Q: The target is a Tdi1 C-terminal domain-containing T6SS immunity protein from Alphaproteobacteria.

Target sequence: MTVTPAMLGASQALRDMLWPFEFTVTDNQSHGPVWIDVTALQPFEVVGQNGSGGVFALVGDIKHVLHLTSEGQAGIVAASLQEFLELVVEHPWWEQIASGCDGDLAAMRAMLDDEGADLDADAIDNDPAIETNRPLLQQQLGLGIPADPFGLLHHALVTLGAAYDLRDLDGQPMEPLFAA

Starting minibinder: MDLIRAGYPLPGPFRDSVNPEELRSLSLEEQLERYIEILREHGLDDEFLERYRSYYRRVINFIERRERR

A model of the two together, with the target as the first chain:
């Protein structure tokens, strides 16, 4: 089974379960402003938002996941919605690791190895629903646990991202996500 | 600690509403509350501000955990 935007949109229970993971399900009609030129990114389908006003969208026929931050940074973060949700549900602090390590692959892997369990405990202390909802989401959406989540993230940022010329509404190159 | 350098940006439309140097003397929680005040003054409603605070509470917790090491 492969996760689709329609599956998420059809289930209030799934949307409620995803909230603690900073993935608010949304669509092209219900999101805030998108400050990127989407002409070269078609088809462009918004699928989620986070609490900072960042946006997650599927881009192109291949449906890579693009993340747009509220600061105007942009980058490809996953090869598919499925891959992205596998990262986010198992490692809800993924964005803090990536940002804190400036997207450096070795640094992100080391931080996961050295601090991942403690970061997860802190996340659960902040919102206990993470512990309850994670296995339910993994079961109901068929999410696996990636063996090398930051290797996948780095590959998306650097290798998959190389296929895109991301520009703001004034035609200027977007700032790269996580300095990657 | 400078929240802007630690990844505490205002949403894009409001990025120029604050001078980063003025924030440098504030604690992380004070910086967050200053951002909340700015966003509220620009008309963002309580639902958005609650989500914004929740998101940045995780960022503050992450930074504080690293500092306790």
């Amino acid at each position: 089974m492969t996760v689709t935007p329609a599956m998420l949109g059809a289930s209030q229970a799934l949307r409620d379960m995803l909230w603690p993971f900073e993935f608010t399900v949304t669509d092209n009609q219900s999101h805030g402003p998108v400050w990127i030129d989407v002409t070269a990114l078609q088809p462009f389908e918004v699928v989620g938002q986070n609490g900072s006003g960042g946006v997650f969208a599927l881009v192109g026929d291949i449906k890579h996941v693009l993340h747009l931050t509220s600061e105007g940074q942009a980058g490809i973060v996953a090869a598919s919605l499925q891959e992205f949700l596998e990262l986010v549900v198992e490692h809800p602090w993924w964005e803090q690791i990536a940002s804190g390590c400036d997207g450096d692959l070795a640094a992100m892997r080391a931080m996961l190895d050295d601090e991942g369990a403690d970061l997860d405990a802190d996340a659960i202390d902040n919102d206990p629903a993470i512990e309850t909802n994670r296995p339910l989401l993994q079961q109901q959406l068929g999410l696996g646990i990636p063996a090398d989540p930051f290797g996948l993230l780095h590959h998306a940022l650097v290798t998959l991202g190389a296929a895109y010329d991301l520009r703001d509404l004034d035609g200027q190159p977007m700032e790269p996500l996580f300095a990657a | 600690m400078d929240l802007i350098r630690a990844g505490y940006p205002l949403p894009g439309p409001f990025r120029d509403s604050v001078n980063p140097e003025e924030l440098r003397s504030l604690s992380l929680e004070e910086q967050l509350e200053r951002y909340i005040e700015i966003l509220r003054e620009h008309g963002l409603d309580d639902e958005f501000l609650e989500r914004y605070r929740s998101y940045y509470r995780r960022v503050i917790n992450f930074i504080e955990r690293r500092e306790r090491r």

A: All complexes here are models, and the binding outcomes drawn from them are predictions, not measurements.

Q: What comes of changing the binder's arginine 58 to aspartate?

A: The calculation disfavors it. Arg58, in the third helix, hydrogen-bonds to the backbone of target Pro20. Aspartate is shorter and cannot donate that bond, which may explain why the mutant has no reliable placement.

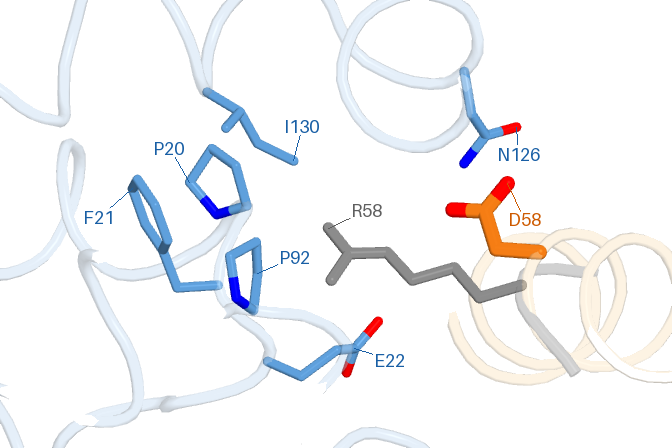
Arginine 58 to aspartate, overlaid on the earlier pose near target Pro20 and Glu22, with the old side chain gray, the new orange and target residues blue. Only one of the repeated predictions is pictured each time, with dashes for its possible hydrogen bonds; the text counts only contacts that most of the models share.

Q: And arginine 58 to aspartate with arginine 69 to phenylalanine?

A: This is disfavored too. Phenylalanine cannot keep the terminal arginine's salt bridge to target Glu115. The pose is uncertain, but Asp58 alone already has that effect, so Phe69's share is unknown.

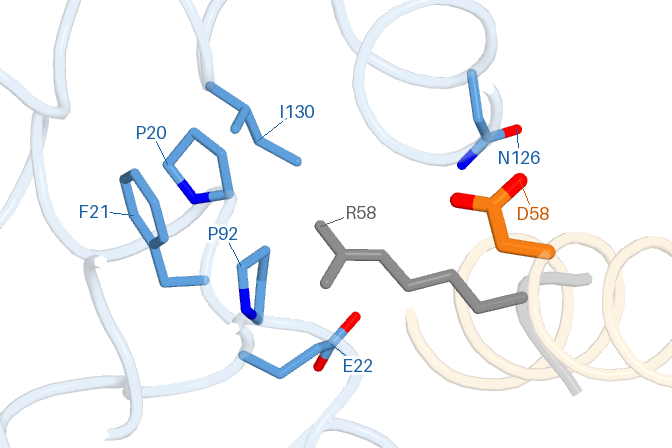
Arginine 58 to aspartate, overlaid on the earlier pose near target Pro20 and Pro92.

Q: What about tyrosine 56 to aspartate plus arginine 69 to lysine?

A: The pair is disfavored, so the start remains the working design. Tyr56 lies against target Ser52, and aspartate swaps its ring for a charge, while lysine stays positive but shortens the reach toward target Glu115. Without a trustworthy pose, neither can be singled out.

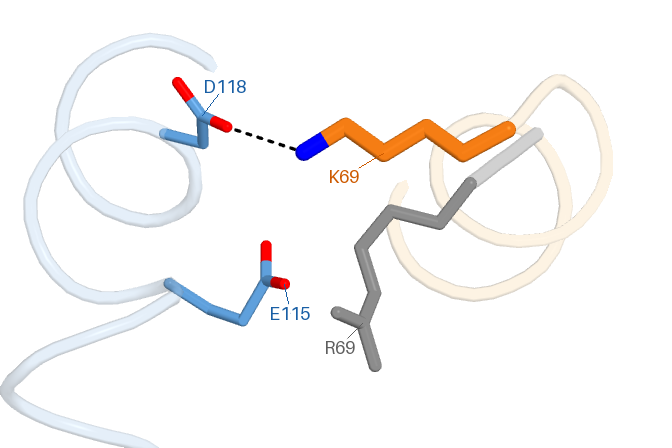
Arginine 69 to lysine, with target Glu115 and Asp118.

Q: How do proline 9 to tyrosine and glycine 12 to isoleucine fare?

A: The calculation strongly favors them, and this becomes the working design. In the binder's loop, Tyr9 rests on target Glu71, which proline only grazes. Ile12 keeps glycine's backbone hydrogen bond with target Ser70 and adds contact with Trp35, Glu71 and Gly72. Binder Pro11 and Tyr52 also join the interface, while Tyr56 eases away. Covering the tryptophan with a hydrophobic side chain plausibly helps, though the edits share the credit.

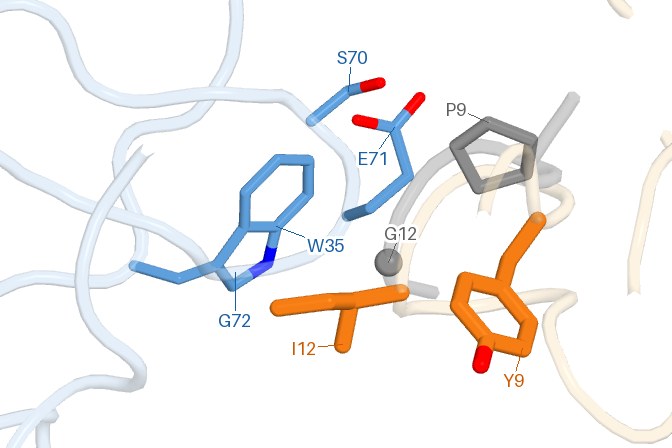
Glycine 12 to isoleucine and proline 9 to tyrosine, with target Trp35, Ser70, Glu71 and Gly72.

Q: What about tyrosine 8 to phenylalanine with arginine 69 to valine?

A: They are strongly disfavored. Loop residue Tyr8 only brushes target Gln96 and Ser99, while Arg69 pairs with target Glu115. Neither replacement holds a lasting contact. The lost charge pair is a possible cause, but the missing hydroxyl could also matter.

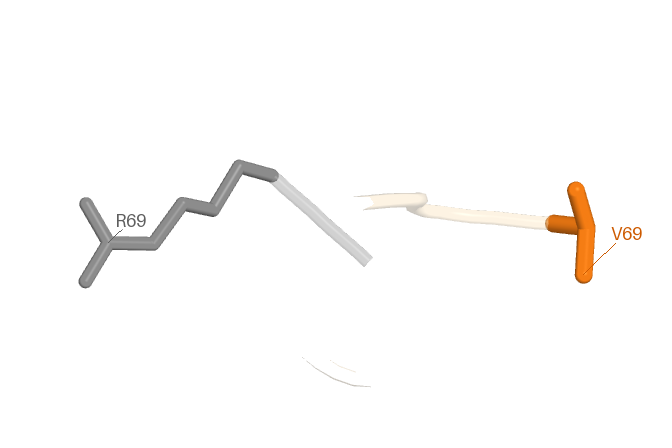
Arginine 69 to valine, with the old binder overlaid on the new pose and no target residue near enough to draw.

Q: And leucine 10 to serine with isoleucine 12 to glycine?

A: The calculation weighs heavily against this mutant, whose pose is unresolved. Leu10 hardly meets target Glu71, though it might support the loop itself. Glycine removes the side chain covering target Trp35 and Gly72, which fits a role for Ile12 without isolating it.

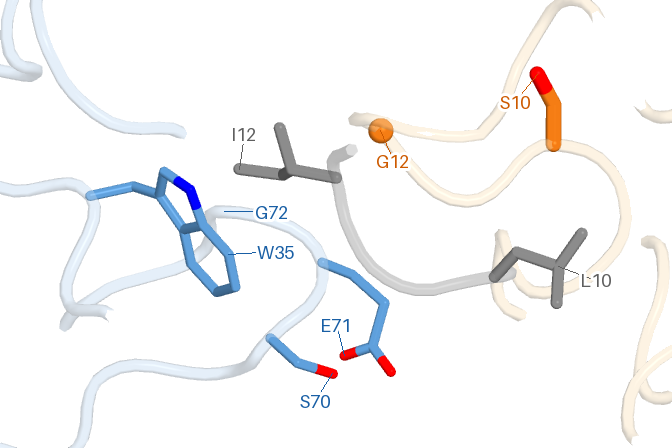
Isoleucine 12 to glycine and leucine 10 to serine, overlaid on the earlier pose by target Trp35 and Glu71.

Q: What happens with proline 13 to tryptophan and arginine 15 to asparagine?

A: Together they are greatly disfavored. Pro13 sits on target Trp35, and Arg15 hydrogen-bonds to the backbone of target Glu71. Neither new residue stays in touch with the target, and Ile12 leaves target Gly72, suggesting a disturbed loop.

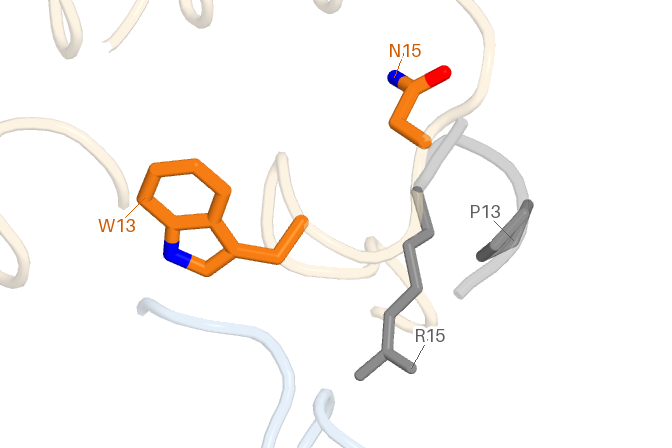
Proline 13 to tryptophan and arginine 15 to asparagine, with the old binder overlaid on the new pose and no target residue within drawing range.

Q: How about tyrosine 55 to arginine?

A: It is strongly disfavored. Tyr55, in the third helix, lies across target Glu22, Asn50, Gly51 and Ser52 and hydrogen-bonds to Glu95. Arginine keeps that packing and forms salt bridges with both glutamates, though binder Arg58 shifts from target Gln96 toward Glu22. The contacts don't readily explain the result; perhaps a rigid, flat ring suits this surface better than a flexible charge.

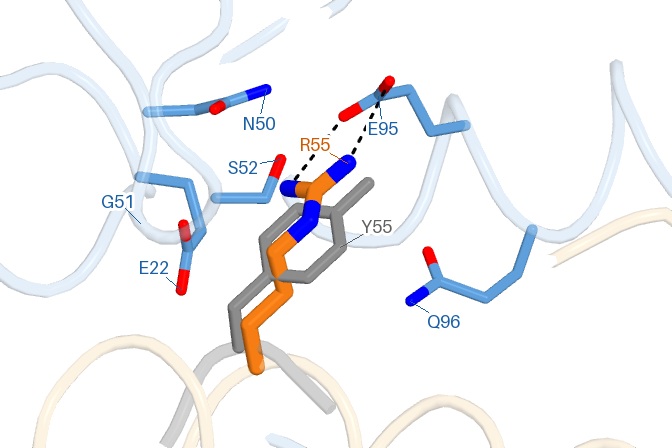
Tyrosine 55 to arginine, with target Glu22, Asn50, Gly51, Ser52 and Glu95.

Q: And proline 11 to leucine?

A: The calculation disfavors it by a wide margin. Pro11 rests on target Ser70, and leucine does not. Neighboring Ile12 also loses target Trp35, Gly72 and its backbone bond with Ser70. Proline's constrained backbone probably holds the loop in shape for those contacts.

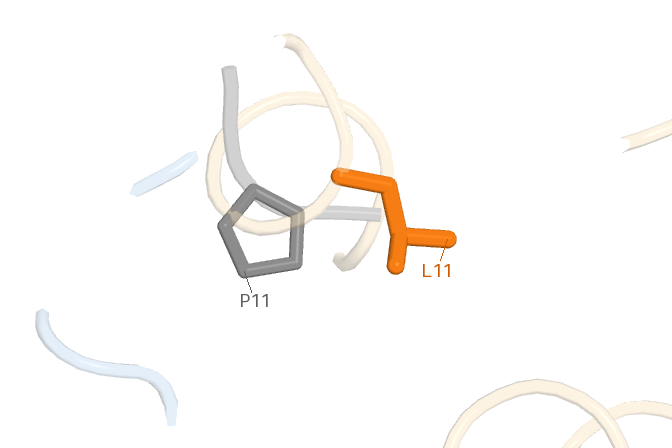
Proline 11 to leucine, with the old binder overlaid on the new pose and no target residue close enough to show.

Q: What does tyrosine 56 to histidine do?

A: It is favored and joins the working design. Tyr56 now only skims target Ser52 and Glu71, whereas histidine settles against Ser52. Binder Phe48 also reaches that serine, and Arg66 bonds to the backbone of target Gly100, although Ile12 loses target Gly72. A smaller polar ring may fit this spot more closely.

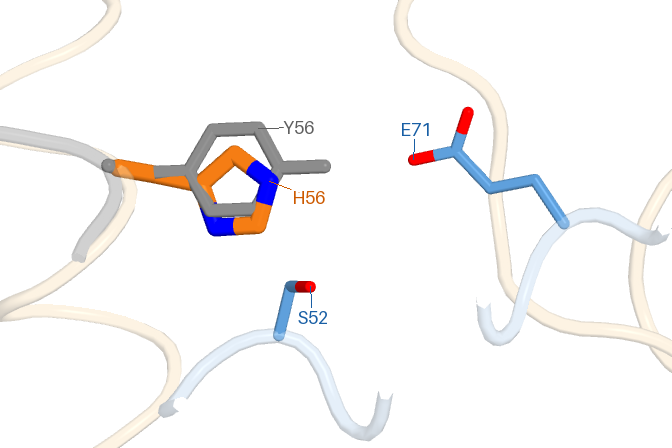
Tyrosine 56 to histidine, with target Ser52 and Glu71.

Q: What about arginine 51 to phenylalanine with phenylalanine 62 to leucine?

A: This mutant is heavily disfavored, with no dependable pose. In the third helix, Arg51 lies on target Trp19, and Phe62 covers target Gln96, Ile97 and Leu119. Leucine may underfill that largely hydrophobic patch, but either edit could be responsible.

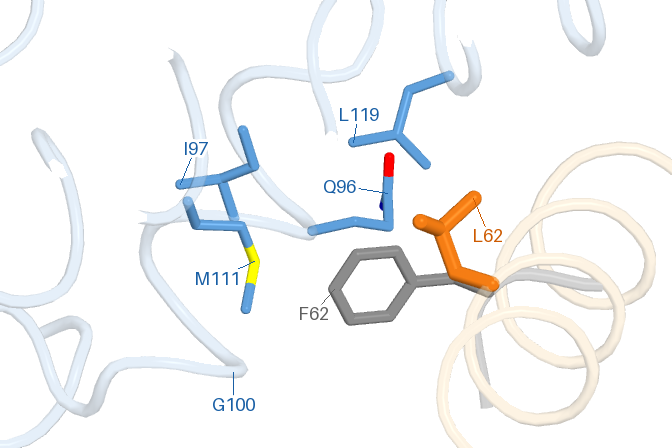
Phenylalanine 62 to leucine, overlaid on the earlier pose by target Gln96, Ile97 and Leu119.

Q: And arginine 65 to methionine?

A: The calculation strongly disfavors it. Arg65, late in the third helix, forms salt bridges with target Glu115, Asp118 and Asp122. Methionine only nestles against Asp118 and Leu119. Binder Asn61 picks up a hydrogen bond to Asp122, but this acidic cluster apparently needs a positive partner.

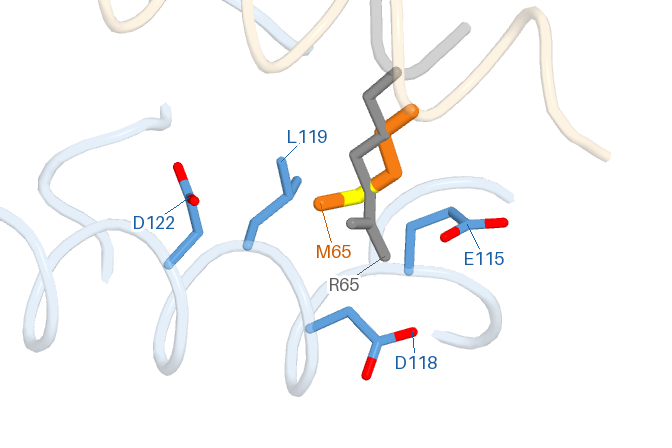
Arginine 65 to methionine, with target Glu115, Asp118, Leu119 and Asp122.

Q: How do arginine 15 to asparagine and phenylalanine 62 to threonine fare?

A: They are sharply disfavored, and the binder's placement is uncertain. Arg15 reaches the target's Glu71 backbone and Glu175, and asparagine lacks its length and charge. Threonine offers the patch around target Ile97 far less surface than phenylalanine. Either loss could contribute.

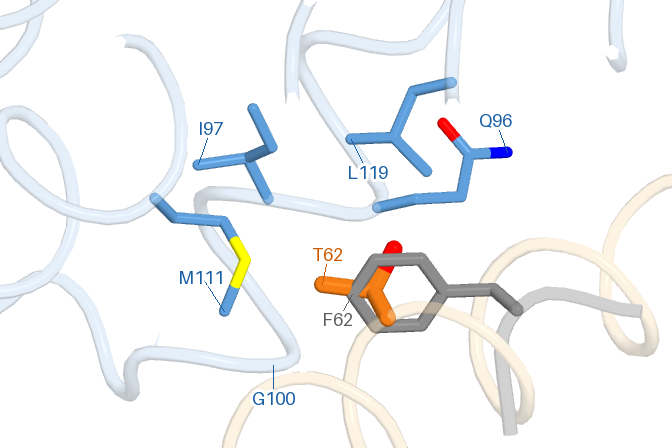
Phenylalanine 62 to threonine, with target Gln96, Ile97, Met111 and Leu119.

Q: What about arginine 51 to tyrosine with arginine 69 to lysine?

A: The calculation comes out strongly against them. Tyr51 trades target Trp19 for Thr24, Asn50 and Gly51, hydrogen-bonding to the threonine. Lys69 scarcely reaches target Glu115, and binder Tyr9, Arg15 and Phe48 lose contacts too. The new contacts seemingly fail to repay these losses.

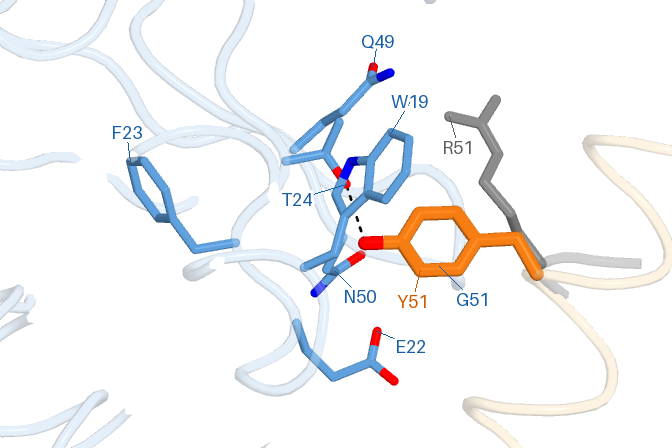
Arginine 51 to tyrosine, with target Trp19, Thr24, Asn50 and Gly51.

Q: And tyrosine 9 to glycine with serine 54 to tyrosine?

A: The pair is favored and enters the working design. Ser54, in the third helix, just grazes target Glu22. Tyrosine spreads over Trp19, Pro20, Glu22 and Asp127, hydrogen-bonding to Asp127 and the Pro20 backbone. Gly9 replaces ring contact with a backbone hydrogen bond to target Glu71. Binder Arg58 gains target Pro92 and Trp93, while Arg15 lets go. Filling the space at 54 is a plausible reason, though neither edit appears alone.

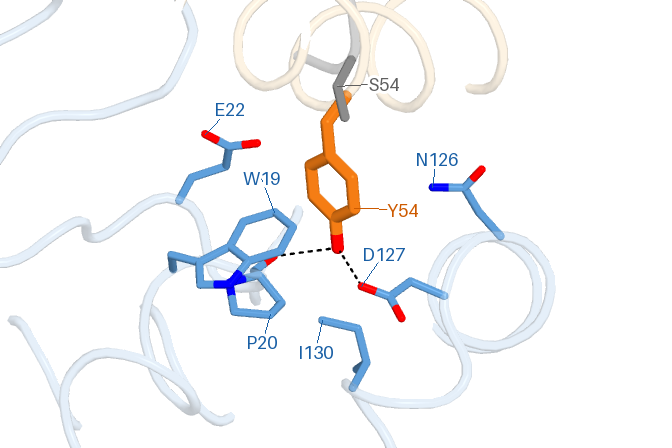
Serine 54 to tyrosine, with target Trp19, Pro20, Glu22 and Asp127.

Q: What comes of isoleucine 12 to asparagine with arginine 58 to serine?

A: They are strongly disfavored. Asn12 keeps the backbone bond with target Ser70 but gives up Trp35, Glu71 and Gly72. Ser58 hydrogen-bonds to target Gln96, losing arginine's bonds to the Pro20 and Pro92 backbones and its contact with Trp93. Both likely leave too much surface uncovered.

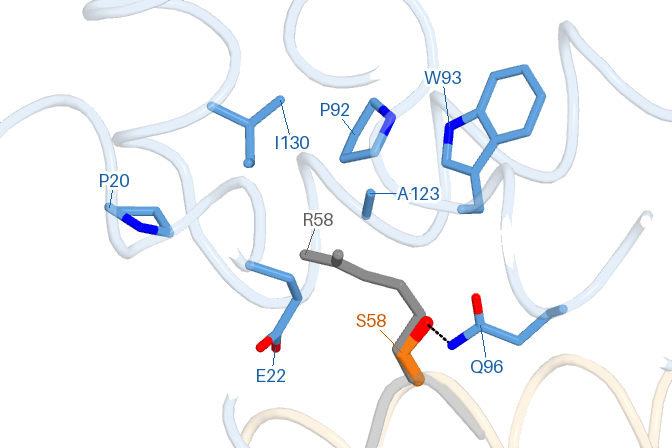
Arginine 58 to serine, with target Pro20, Pro92, Trp93 and Gln96.

Q: Which design is best overall?

A: The working design, with Gly9, Ile12, Tyr54 and His56, is strongly favored over the start and has a confidently predicted interface.

Its sequence: MDLIRAGYGLPIPFRDSVNPEELRSLSLEEQLERYIEILREHGLDDEFLERYRYYHRRVINFIERRERR

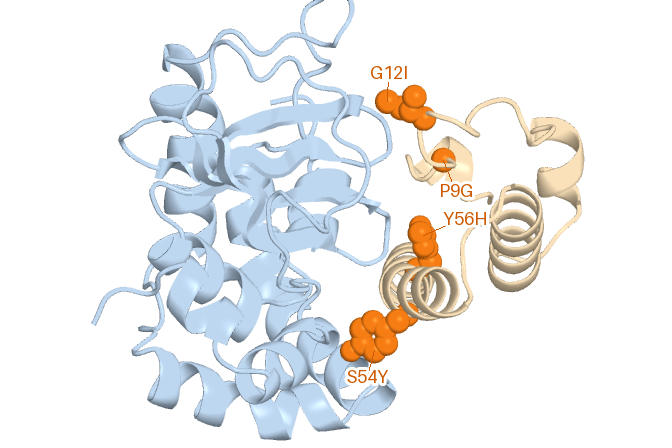
The whole final complex, with the target pale blue, the binder pale orange and side chains that differ from the start as orange spheres.

Q: What does this target want from a binder?

A: The predictions favor a shaped loop and a helix mixing aromatic and positive side chains. In the loop, Pro11 appears to position hydrophobic Ile12 on target Trp35, with a backbone bond to Ser70.

On the helix, single edits support Tyr55 over target Gly51, histidine at 56, Arg58 reaching the target's Pro20 backbone, and Arg65 facing target Asp118 and Asp122. Paired edits suggest, less firmly, Arg51 and Tyr54 by target Trp19, a large aromatic at 62 over target Ile97 and Leu119, and Arg69 beside target Glu115.

They argue against loosening the loop, shrinking the side chains at 12 or 62, removing the positive charge at 58 or 65, and trading the ring at 55 for arginine, even when that adds salt bridges.